Interviewer: The binder covers a patch of helices and adjoining loops on its target, a Pasteurellaceae nucleotidyltransferase substrate binding protein of the TIGR01987 family.

The target sequence: MVEQITRLKQRFEHYQKALTQLMEAVEKYSNTQENIIKEGLIQRFEFTHELAWKLMKDILQYEGDFEGGSRTTTRQAFNLGYISQGEIWMEMIKTRNLTVHTYNEDILEDEFNKIISQYFPLLVEFKQKVETLCQNLD

The starting binder, a nanobody: EVQLVESGGGLVQPGGSLRLSCAASGFTRSYNIMSWVRQAPGKGLEWIGRIGLLQLVVYNPSLQSLVTISRDNSKNTLYLQMNSLRAEDTATYYCARSDFQTLEMDYWGQGTTVTVSS

Computed backbone of the complex, before any changes:
Amino acid sequence: MVEQITRLKQRFEHYQKALTQLMEAVEKYSNTQENIIKEGLIQRFEFTHELAWKLMKDILQYEGDFEGGSRTTTRQAFNLGYISQGEIWMEMIKTRNLTVHTYNEDILEDEFNKIISQYFPLLVEFKQKVETLCQNLD
Amino acid sequence: EVQLVESGGGLVQPGGSLRLSCAASGFTRSYNIMSWVRQAPGKGLEWIGRIGLLQLVVYNPSLQSLVTISRDNSKNTLYLQMNSLRAEDTATYYCARSDFQTLEMDYWGQGTTVTVSS
Repeated sequence: MVEQITRLKQRFEHYQKALTQLMEAVEKYSNTQENIIKEGLIQRFEFTHELAWKLMKDILQYEGDFEGGSRTTTRQAFNLGYISQGEIWMEMIKTRNLTVHTYNEDILEDEFNKIISQYFPLLVEFKQKVETLCQNLD
Repeated sequence: EVQLVESGGGLVQPGGSLRLSCAASGFTRSYNIMSWVRQAPGKGLEWIGRIGLLQLVVYNPSLQSLVTISRDNSKNTLYLQMNSLRAEDTATYYCARSDFQTLEMDYWGQGTTVTVSS
């Protein structure tokens, strides 16, 4: 219990740092036309999203006996109310898989825009939710 | 044996406030996800909301402004605060344990009755 709370808080600190780096990229480069910069922002998103669902997993393992990968974790986090908009969160998983396996510029542009307009706000919302939950642990 | 015992019901005037309690006891399985449900006379069950160990509350949107769910993990006790009560809030109020995986309510208390009347 105490050790689990410490691990949860440590993972949350990592998530916050990754989200800050993604936020700086979104603020500075949301209107970029340079593909190498779009690719860099997407990589920050992918790293931040990986930390998000692993943080969800830590939360679920605190609440009960939970095992699962990214899709199962995301679904249960939505069912329990830790995240909103479960379908958009599921799209983040598909976006990561597509981005890793393609060099198509139309797909790159589509994913870049989705990250900025849809995914990034949900990552911020999740950070705020976890921040509140961590305050209740103290 | 799992036991859920609600208390705090009674007669209250319209506009009044009431706090219900649910004491959980008896078991190796944790009371991780707990719910409040009510049933007005002659009506079906109405889910009020649920709360987890991390104090995350999910409310029925139609009741969210009327109620507050909280818990004291050290006492294994669940609370339902109700304010500005009206006659239509007259019901039997139940606490229940929700299954962590499915959220289906698998253990129920006996209920406590709230009557809102002049």

How do they meet?

Designer: All three of the nanobody's binding loops, CDR1 to CDR3, reach that patch. Numbering is sequential along each chain, not an antibody scheme. Every structure and binding effect here comes from computation rather than measurement.

Interviewer: The binder's Gly52, in CDR2, just grazes target Glu63. Would you expect G52N to destabilise the complex?

Designer: Yes, it is likely destabilised, so the start remains the current lead. No reliable pose emerges, but there may be little room here for a side chain.

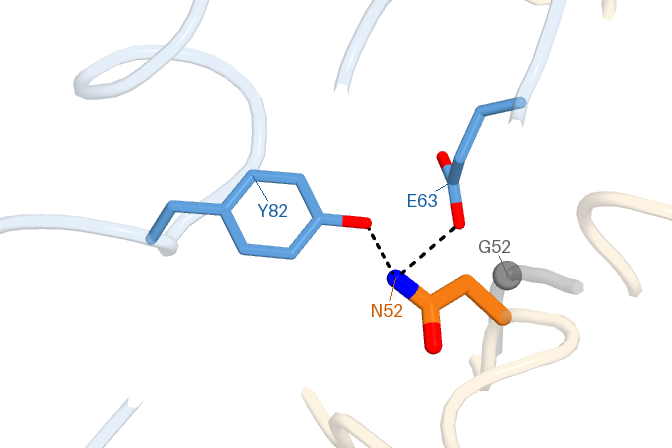
G52N beside target Glu63 and Tyr82, with the old residue gray, the new one orange and the target's residues blue. Here and below, any dashes link polar atoms that lie close in one sampled model; some don't hold up in repeat predictions, and the text doesn't count them.

Interviewer: Binder Leu54 lies against target Ile59, Tyr62, Glu63, Tyr82 and Leu137. How does binding shift, if at all, with L54V?

Designer: It is predicted to shift downward. Valine keeps those neighbours and adds target Leu133, but CDR3 loses contacts with target Leu60 and Asp65. The shorter side chain may change how the binder sits.

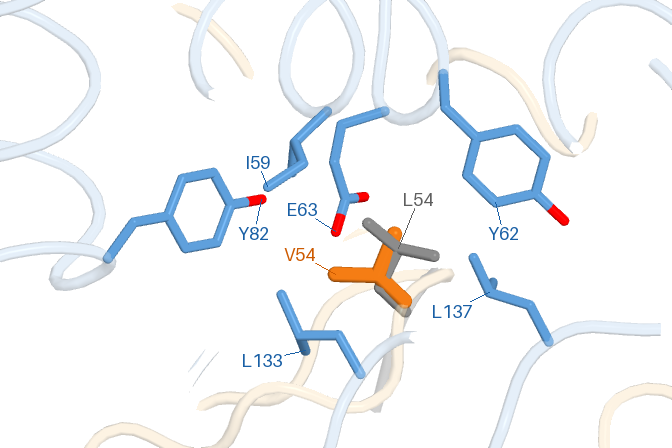
L54V among target Ile59, Tyr62, Tyr82, Leu133 and Leu137.

Interviewer: Binder Ile33 brushes target Glu63, and binder Arg50 hydrogen-bonds to target Asn79's backbone. Any binding benefit from I33Y with R50M?

Designer: None. The pair is a large predicted liability, with no dependable pose. Methionine cannot replace arginine's bond, and tyrosine may crowd the interface, but their effects cannot be separated.

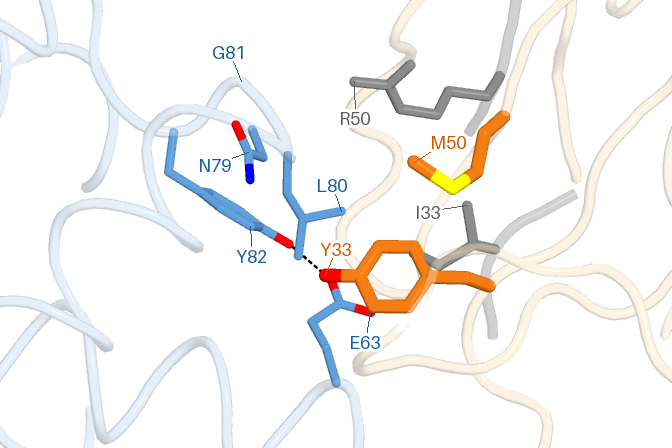
I33Y and R50M near target Glu63, Asn79 and Leu80.

Interviewer: Binder Leu103, in CDR3, rests on target Asn79 and Leu80. Does L103D, together with I33L beside target Glu63, make a weaker binder?

Designer: Yes, weaker by prediction, and its placement is uncertain. Putting a charge against the target's leucine could be costly, though I33L may contribute.

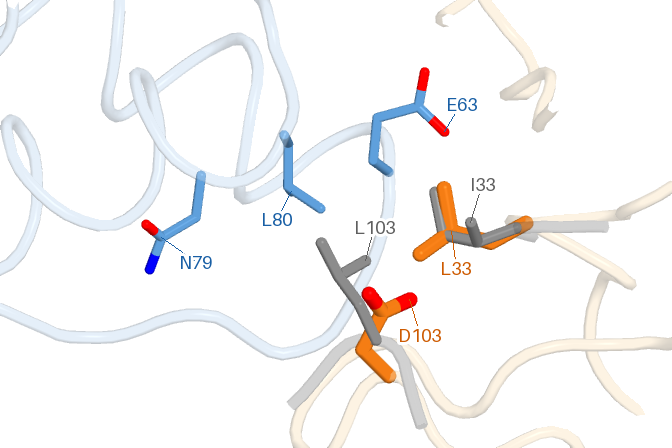
L103D and I33L near target Glu63, Asn79 and Leu80.

Interviewer: Binder Phe100 contacts target Leu60, Glu63, Gly64, Phe66 and Leu80. How does F100V, with I33V beside target Glu63, compare with the current lead?

Designer: It outperforms it in predicted affinity, and both mutations carry forward. Val100 meets target Gly64, Asp65 and Phe66. Binder Gln101 trades its bond to target Asp65 for bonds to Glu67 and Gln76 and contact with Phe66, suggesting that CDR3 settles differently.

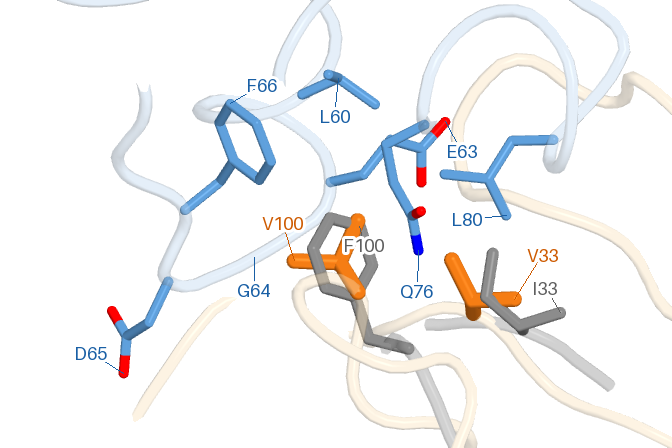
F100V and I33V with target Glu63, Gly64, Asp65, Phe66 and Gln76.

Interviewer: In CDR1, Ser30 has no steady partner, and Asn32 skims target Glu63 and Gly64. S30V with N32L: keep or toss?

Designer: Toss; computed binding worsens. Val30 finds no partner either, and Leu32 only grazes target Glu63. These greasy side chains probably gain little burial at a polar edge.

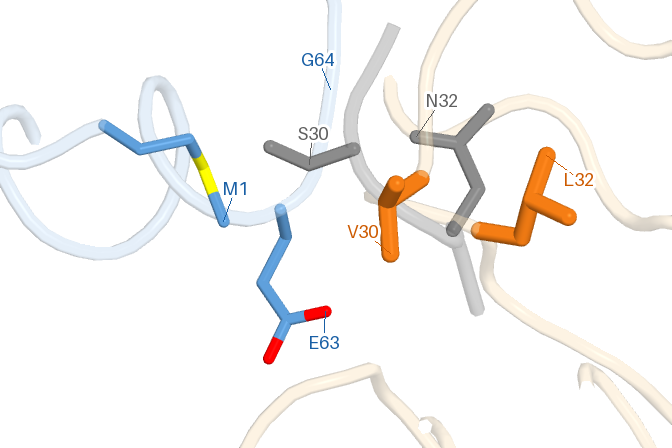
N32L and S30V with target Met1, Glu63 and Gly64.

Interviewer: Binder Val100 sits against target Gly64, Asp65 and Phe66. Would you expect reverting it, V100F, to destabilise the complex?

Designer: Yes, it is likely destabilised severely, with no trustworthy pose. Valine therefore seems to matter in this background, perhaps because the ring fits poorly once binder position 33 is valine.

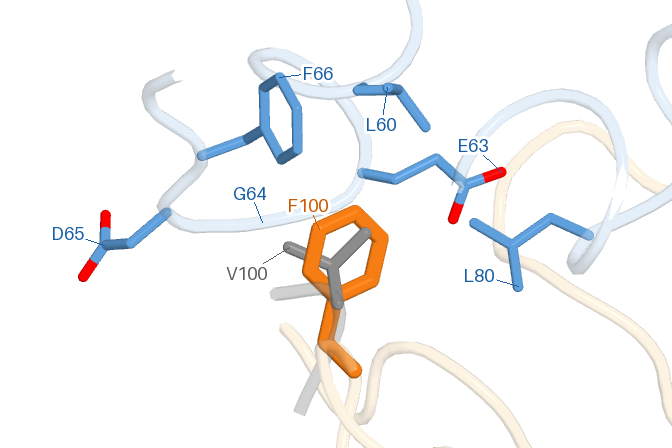
V100F among target Leu60, Gly64, Asp65, Phe66 and Leu80.

Interviewer: Binder Val58 touches target Leu80, while binder Asn32 still skims target Glu63 and Gly64. How does binding shift, if at all, with N32I and V58I?

Designer: Downward, in the prediction. Ile58 adds contact with target Gly81, while Ile32 hardly reaches target Glu63. Both steps that make position 32 hydrophobic lose ground, which hints at a polar preference, though neither isolates it.

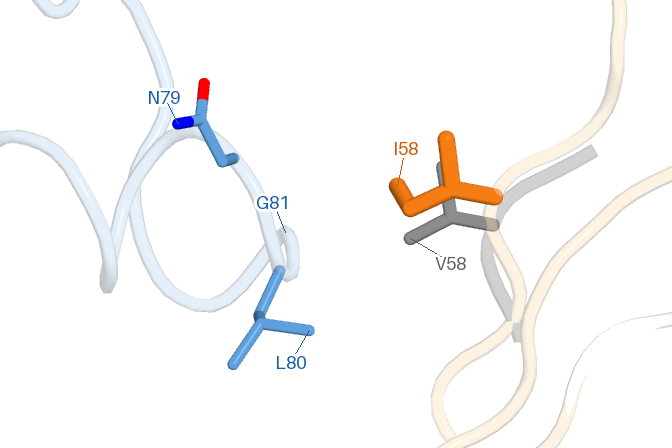
V58I beside target Asn79, Leu80 and Gly81.

Interviewer: Binder Leu56, in CDR2, leans on target Gly81 and Tyr82. Any binding benefit from L56V?

Designer: Yes, a predicted benefit, and it joins the current lead. Valine keeps both contacts and adds target Lys129. Its compact, branched shape may suit this surface better.

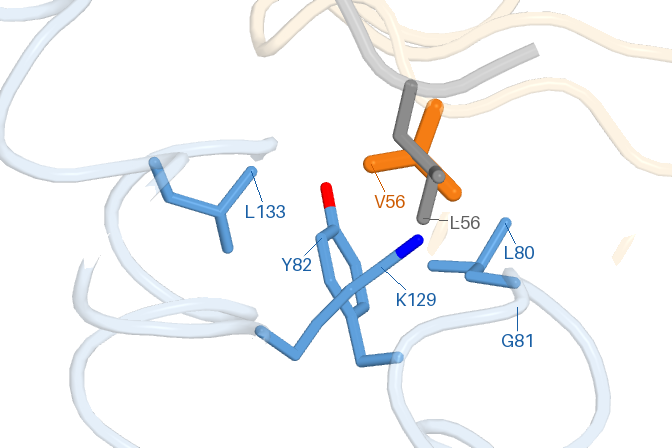
L56V beside target Gly81, Tyr82 and Lys129.

Interviewer: Binder Leu53 lies on target Tyr62. Binder Gln101 touches target Phe66 and bonds to Glu67 and Gln76. Does L53Y with Q101K weaken binding?

Designer: Yes, modelled binding is weaker. Tyr53 preserves leucine's contacts, but Lys101 retains only its backbone bond to target Gln76. Losing glutamine's amide is the likelier cause.

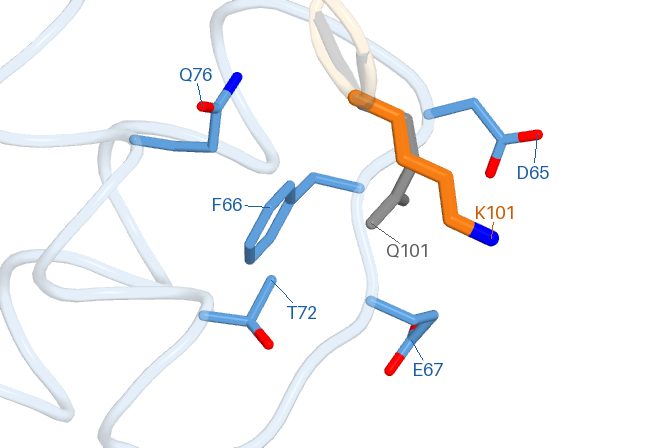
Q101K near target Phe66, Glu67 and Gln76.

Interviewer: Take that same Gln101, and binder Arg50 with its bond to target Asn79. How does R50Y with Q101P compare with the current lead?

Designer: It falls far short in predicted affinity. Tyr50 has no steady contact, Pro101 touches only target Asp65, and binder Leu103 leaves target Asn79. Lost hydrogen bonds at both mutated positions plausibly explain it.

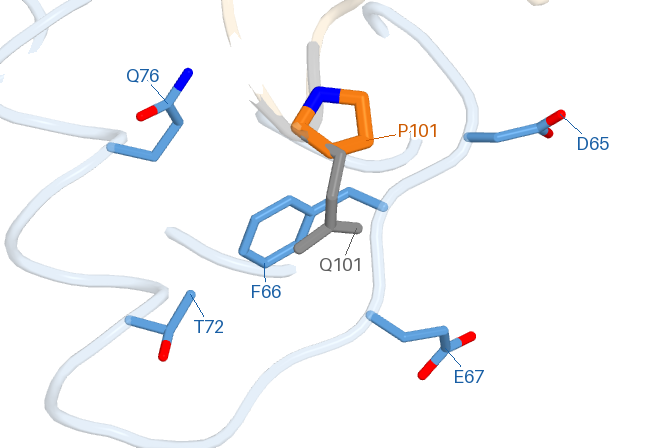
Q101P near target Asp65, Phe66, Glu67 and Gln76.

Interviewer: Binder Leu54 now contacts target Tyr62, Tyr82, Leu133 and Leu137, while binder Val56 covers target Gly81, Tyr82 and Lys129. L54M with V56Y: keep or toss?

Designer: Toss; predicted binding worsens sharply. Tyr56 hydrogen-bonds to target Gly81 and Lys129, and Met54's backbone to target Asn136. Yet Met54 loses target Tyr82, and binder Val58 loses target Leu80. The new bonds may not repay the disturbed packing.

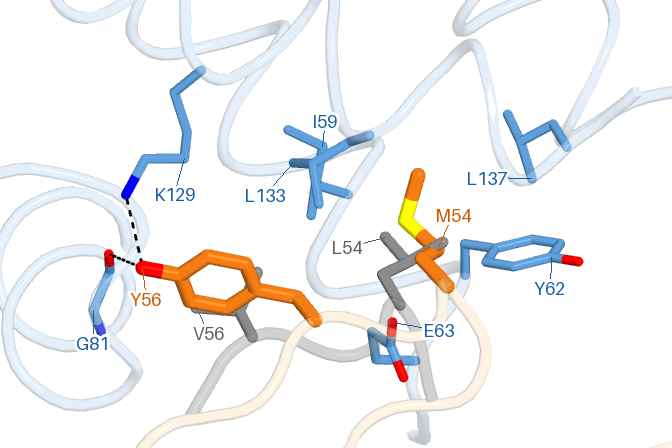
L54M and V56Y among target Tyr62, Gly81, Lys129, Leu133 and Leu137.

Interviewer: Binder Leu53 touches target Tyr62, and its backbone bonds to target Glu63. Would you expect L53R to destabilise the complex?

Designer: No, stability likely stays about the same, and leucine remains. Arginine adds hydrogen bonds to target Tyr62 and contacts with Met1 and Glu63, perhaps offset by the cost of ordering a long, hydrated side chain.

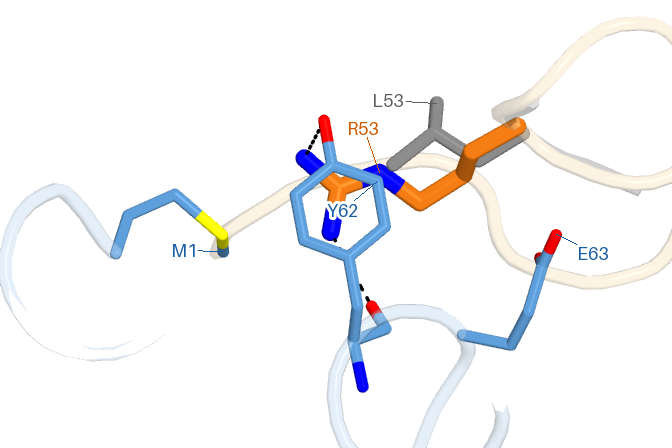
L53R beside target Met1, Tyr62 and Glu63.

Interviewer: Binder Ser30 still lacks a partner, and binder Val100 now meets target Leu60, Glu63, Gly64 and Phe66. How does binding shift, if at all, with S30K and V100F?

Designer: Predicted binding shifts upward, making this the current lead. Phe100 adds target Leu80. Lys30 merely brushes target Asp65, but binder Arg29 gains bonds to the backbone of target Gln61, Tyr62 and Gly64, while binder Leu54 and Gln101 lose some contacts. Since V100F alone fares badly in the earlier background, the ring may depend on S30K, L56V or both.

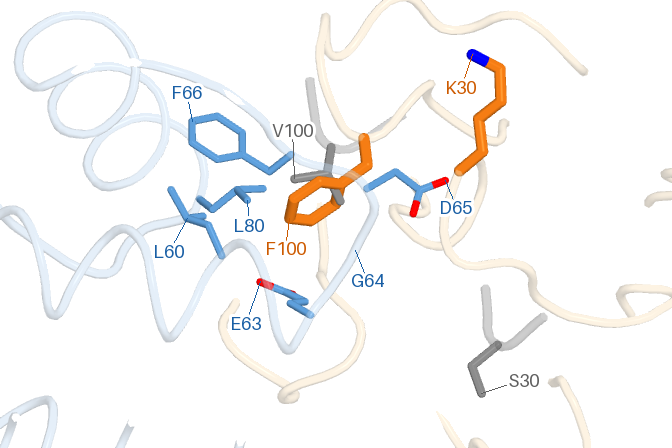
V100F and S30K with target Leu60, Asp65, Phe66 and Leu80.

Interviewer: Besides those bonds, binder Arg29 forms a salt bridge with target Asp65. Binder Val56 still covers target Gly81, Tyr82 and Lys129. Any benefit from R29I with V56I?

Designer: None. It's a major predicted liability, without a credible pose. Isoleucine lacks arginine's charge and side-chain hydrogen bonds, a likely cause, though extra bulk at 56 could also hurt.

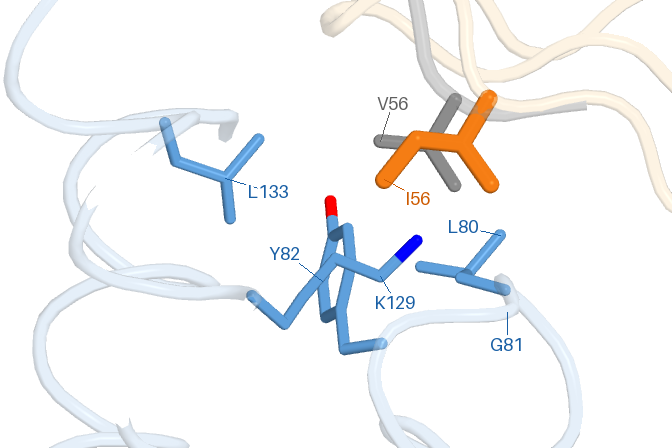
V56I beside target Gly81, Tyr82 and Lys129.

Interviewer: Binder Leu53 now holds target Glu63 through its backbone alone. Does L53T make a weaker binder?

Designer: No, computed binding is essentially unchanged, and the current lead stays. Threonine keeps that bond, so the side chain appears to matter little.

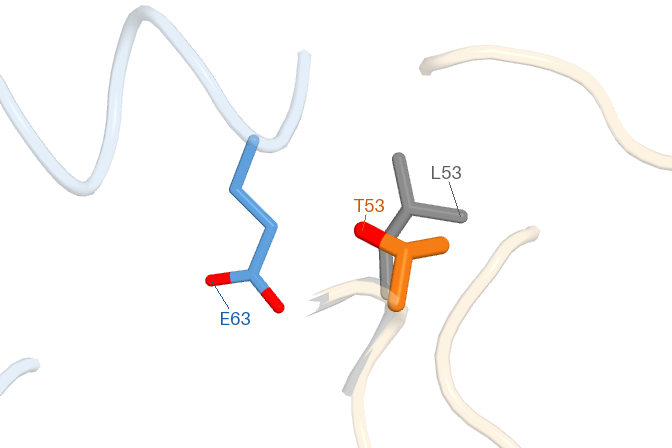
L53T beside target Glu63.

Interviewer: Binder Gly52 still scarcely meets target Glu63. How does G52R compare with the current lead?

Designer: Its expected affinity falls far short. Arginine makes a salt bridge with target Glu63 and touches Leu80, but binder Val33, Arg50 and Leu53 lose their respective holds on target Leu80, Asn79 and Glu63. Its bulk probably pushes those neighbours out of place.

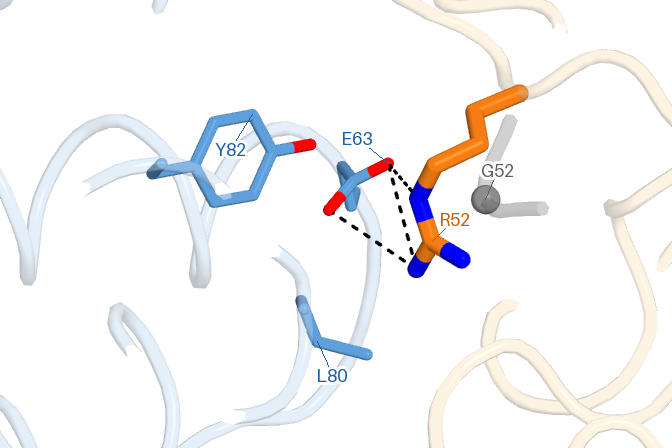
G52R among target Glu63, Leu80 and Tyr82.

Interviewer: Consider that glycine along with binder Val56, against target Gly81, Tyr82 and Lys129. G52K with V56Q: keep or toss?

Designer: Toss; predicted binding worsens greatly. No reliable structure explains it, but crowding at 52 would fit the asparagine and arginine results. Gln56 may share the blame.

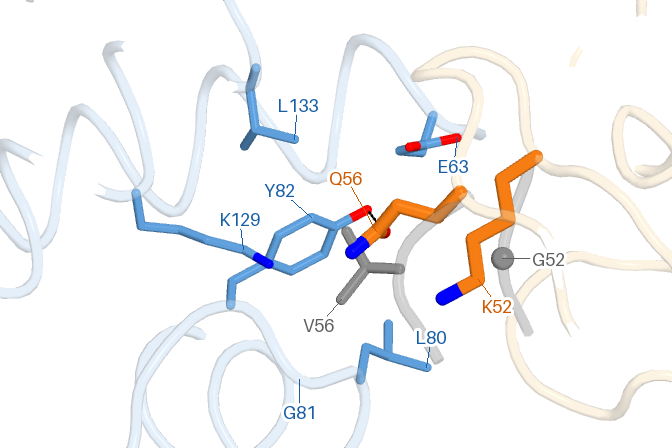
V56Q and G52K with target Glu63, Gly81, Tyr82 and Lys129.

Interviewer: Which design ranks best overall?

Designer: The one carrying S30K, I33V and L56V, with Phe100 as in the start. Its predicted binding is far better than the starting design's, and its interface is modelled with confidence.

Its sequence: EVQLVESGGGLVQPGGSLRLSCAASGFTRKYNVMSWVRQAPGKGLEWIGRIGLLQVVVYNPSLQSLVTISRDNSKNTLYLQMNSLRAEDTATYYCARSDFQTLEMDYWGQGTTVTVSS

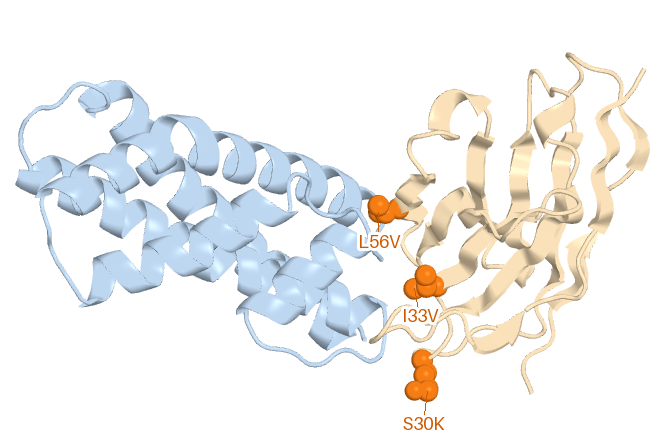
The whole final complex, target pale blue and binder pale orange, with side chains that differ from the start as orange spheres.

Interviewer: What does this target want from a binder?

Designer: The predictions favor side chains that donate hydrogen bonds to its backbone: binder Arg29 around target Gln61 to Gly64, with a salt bridge to Asp65, binder Arg50 at target Asn79, and binder Gln101 at target Glu67.

They also favor hydrophobic side chains of fitting size: binder Leu54 on target Tyr62, a compact Val56 by target Tyr82, Val33 and Val58 on target Leu80, and Leu103 by target Asn79. Binder position 100 takes valine or phenylalanine against target Phe66, depending on the other loops, while 53 tolerates arginine or threonine.

They disfavor replacing binder Gly52 and, less certainly because the mutations come in pairs, a greasy residue at 32, bulk at 56 or a negative charge at 103. New polar contacts that displace existing packing tend to lower predicted binding.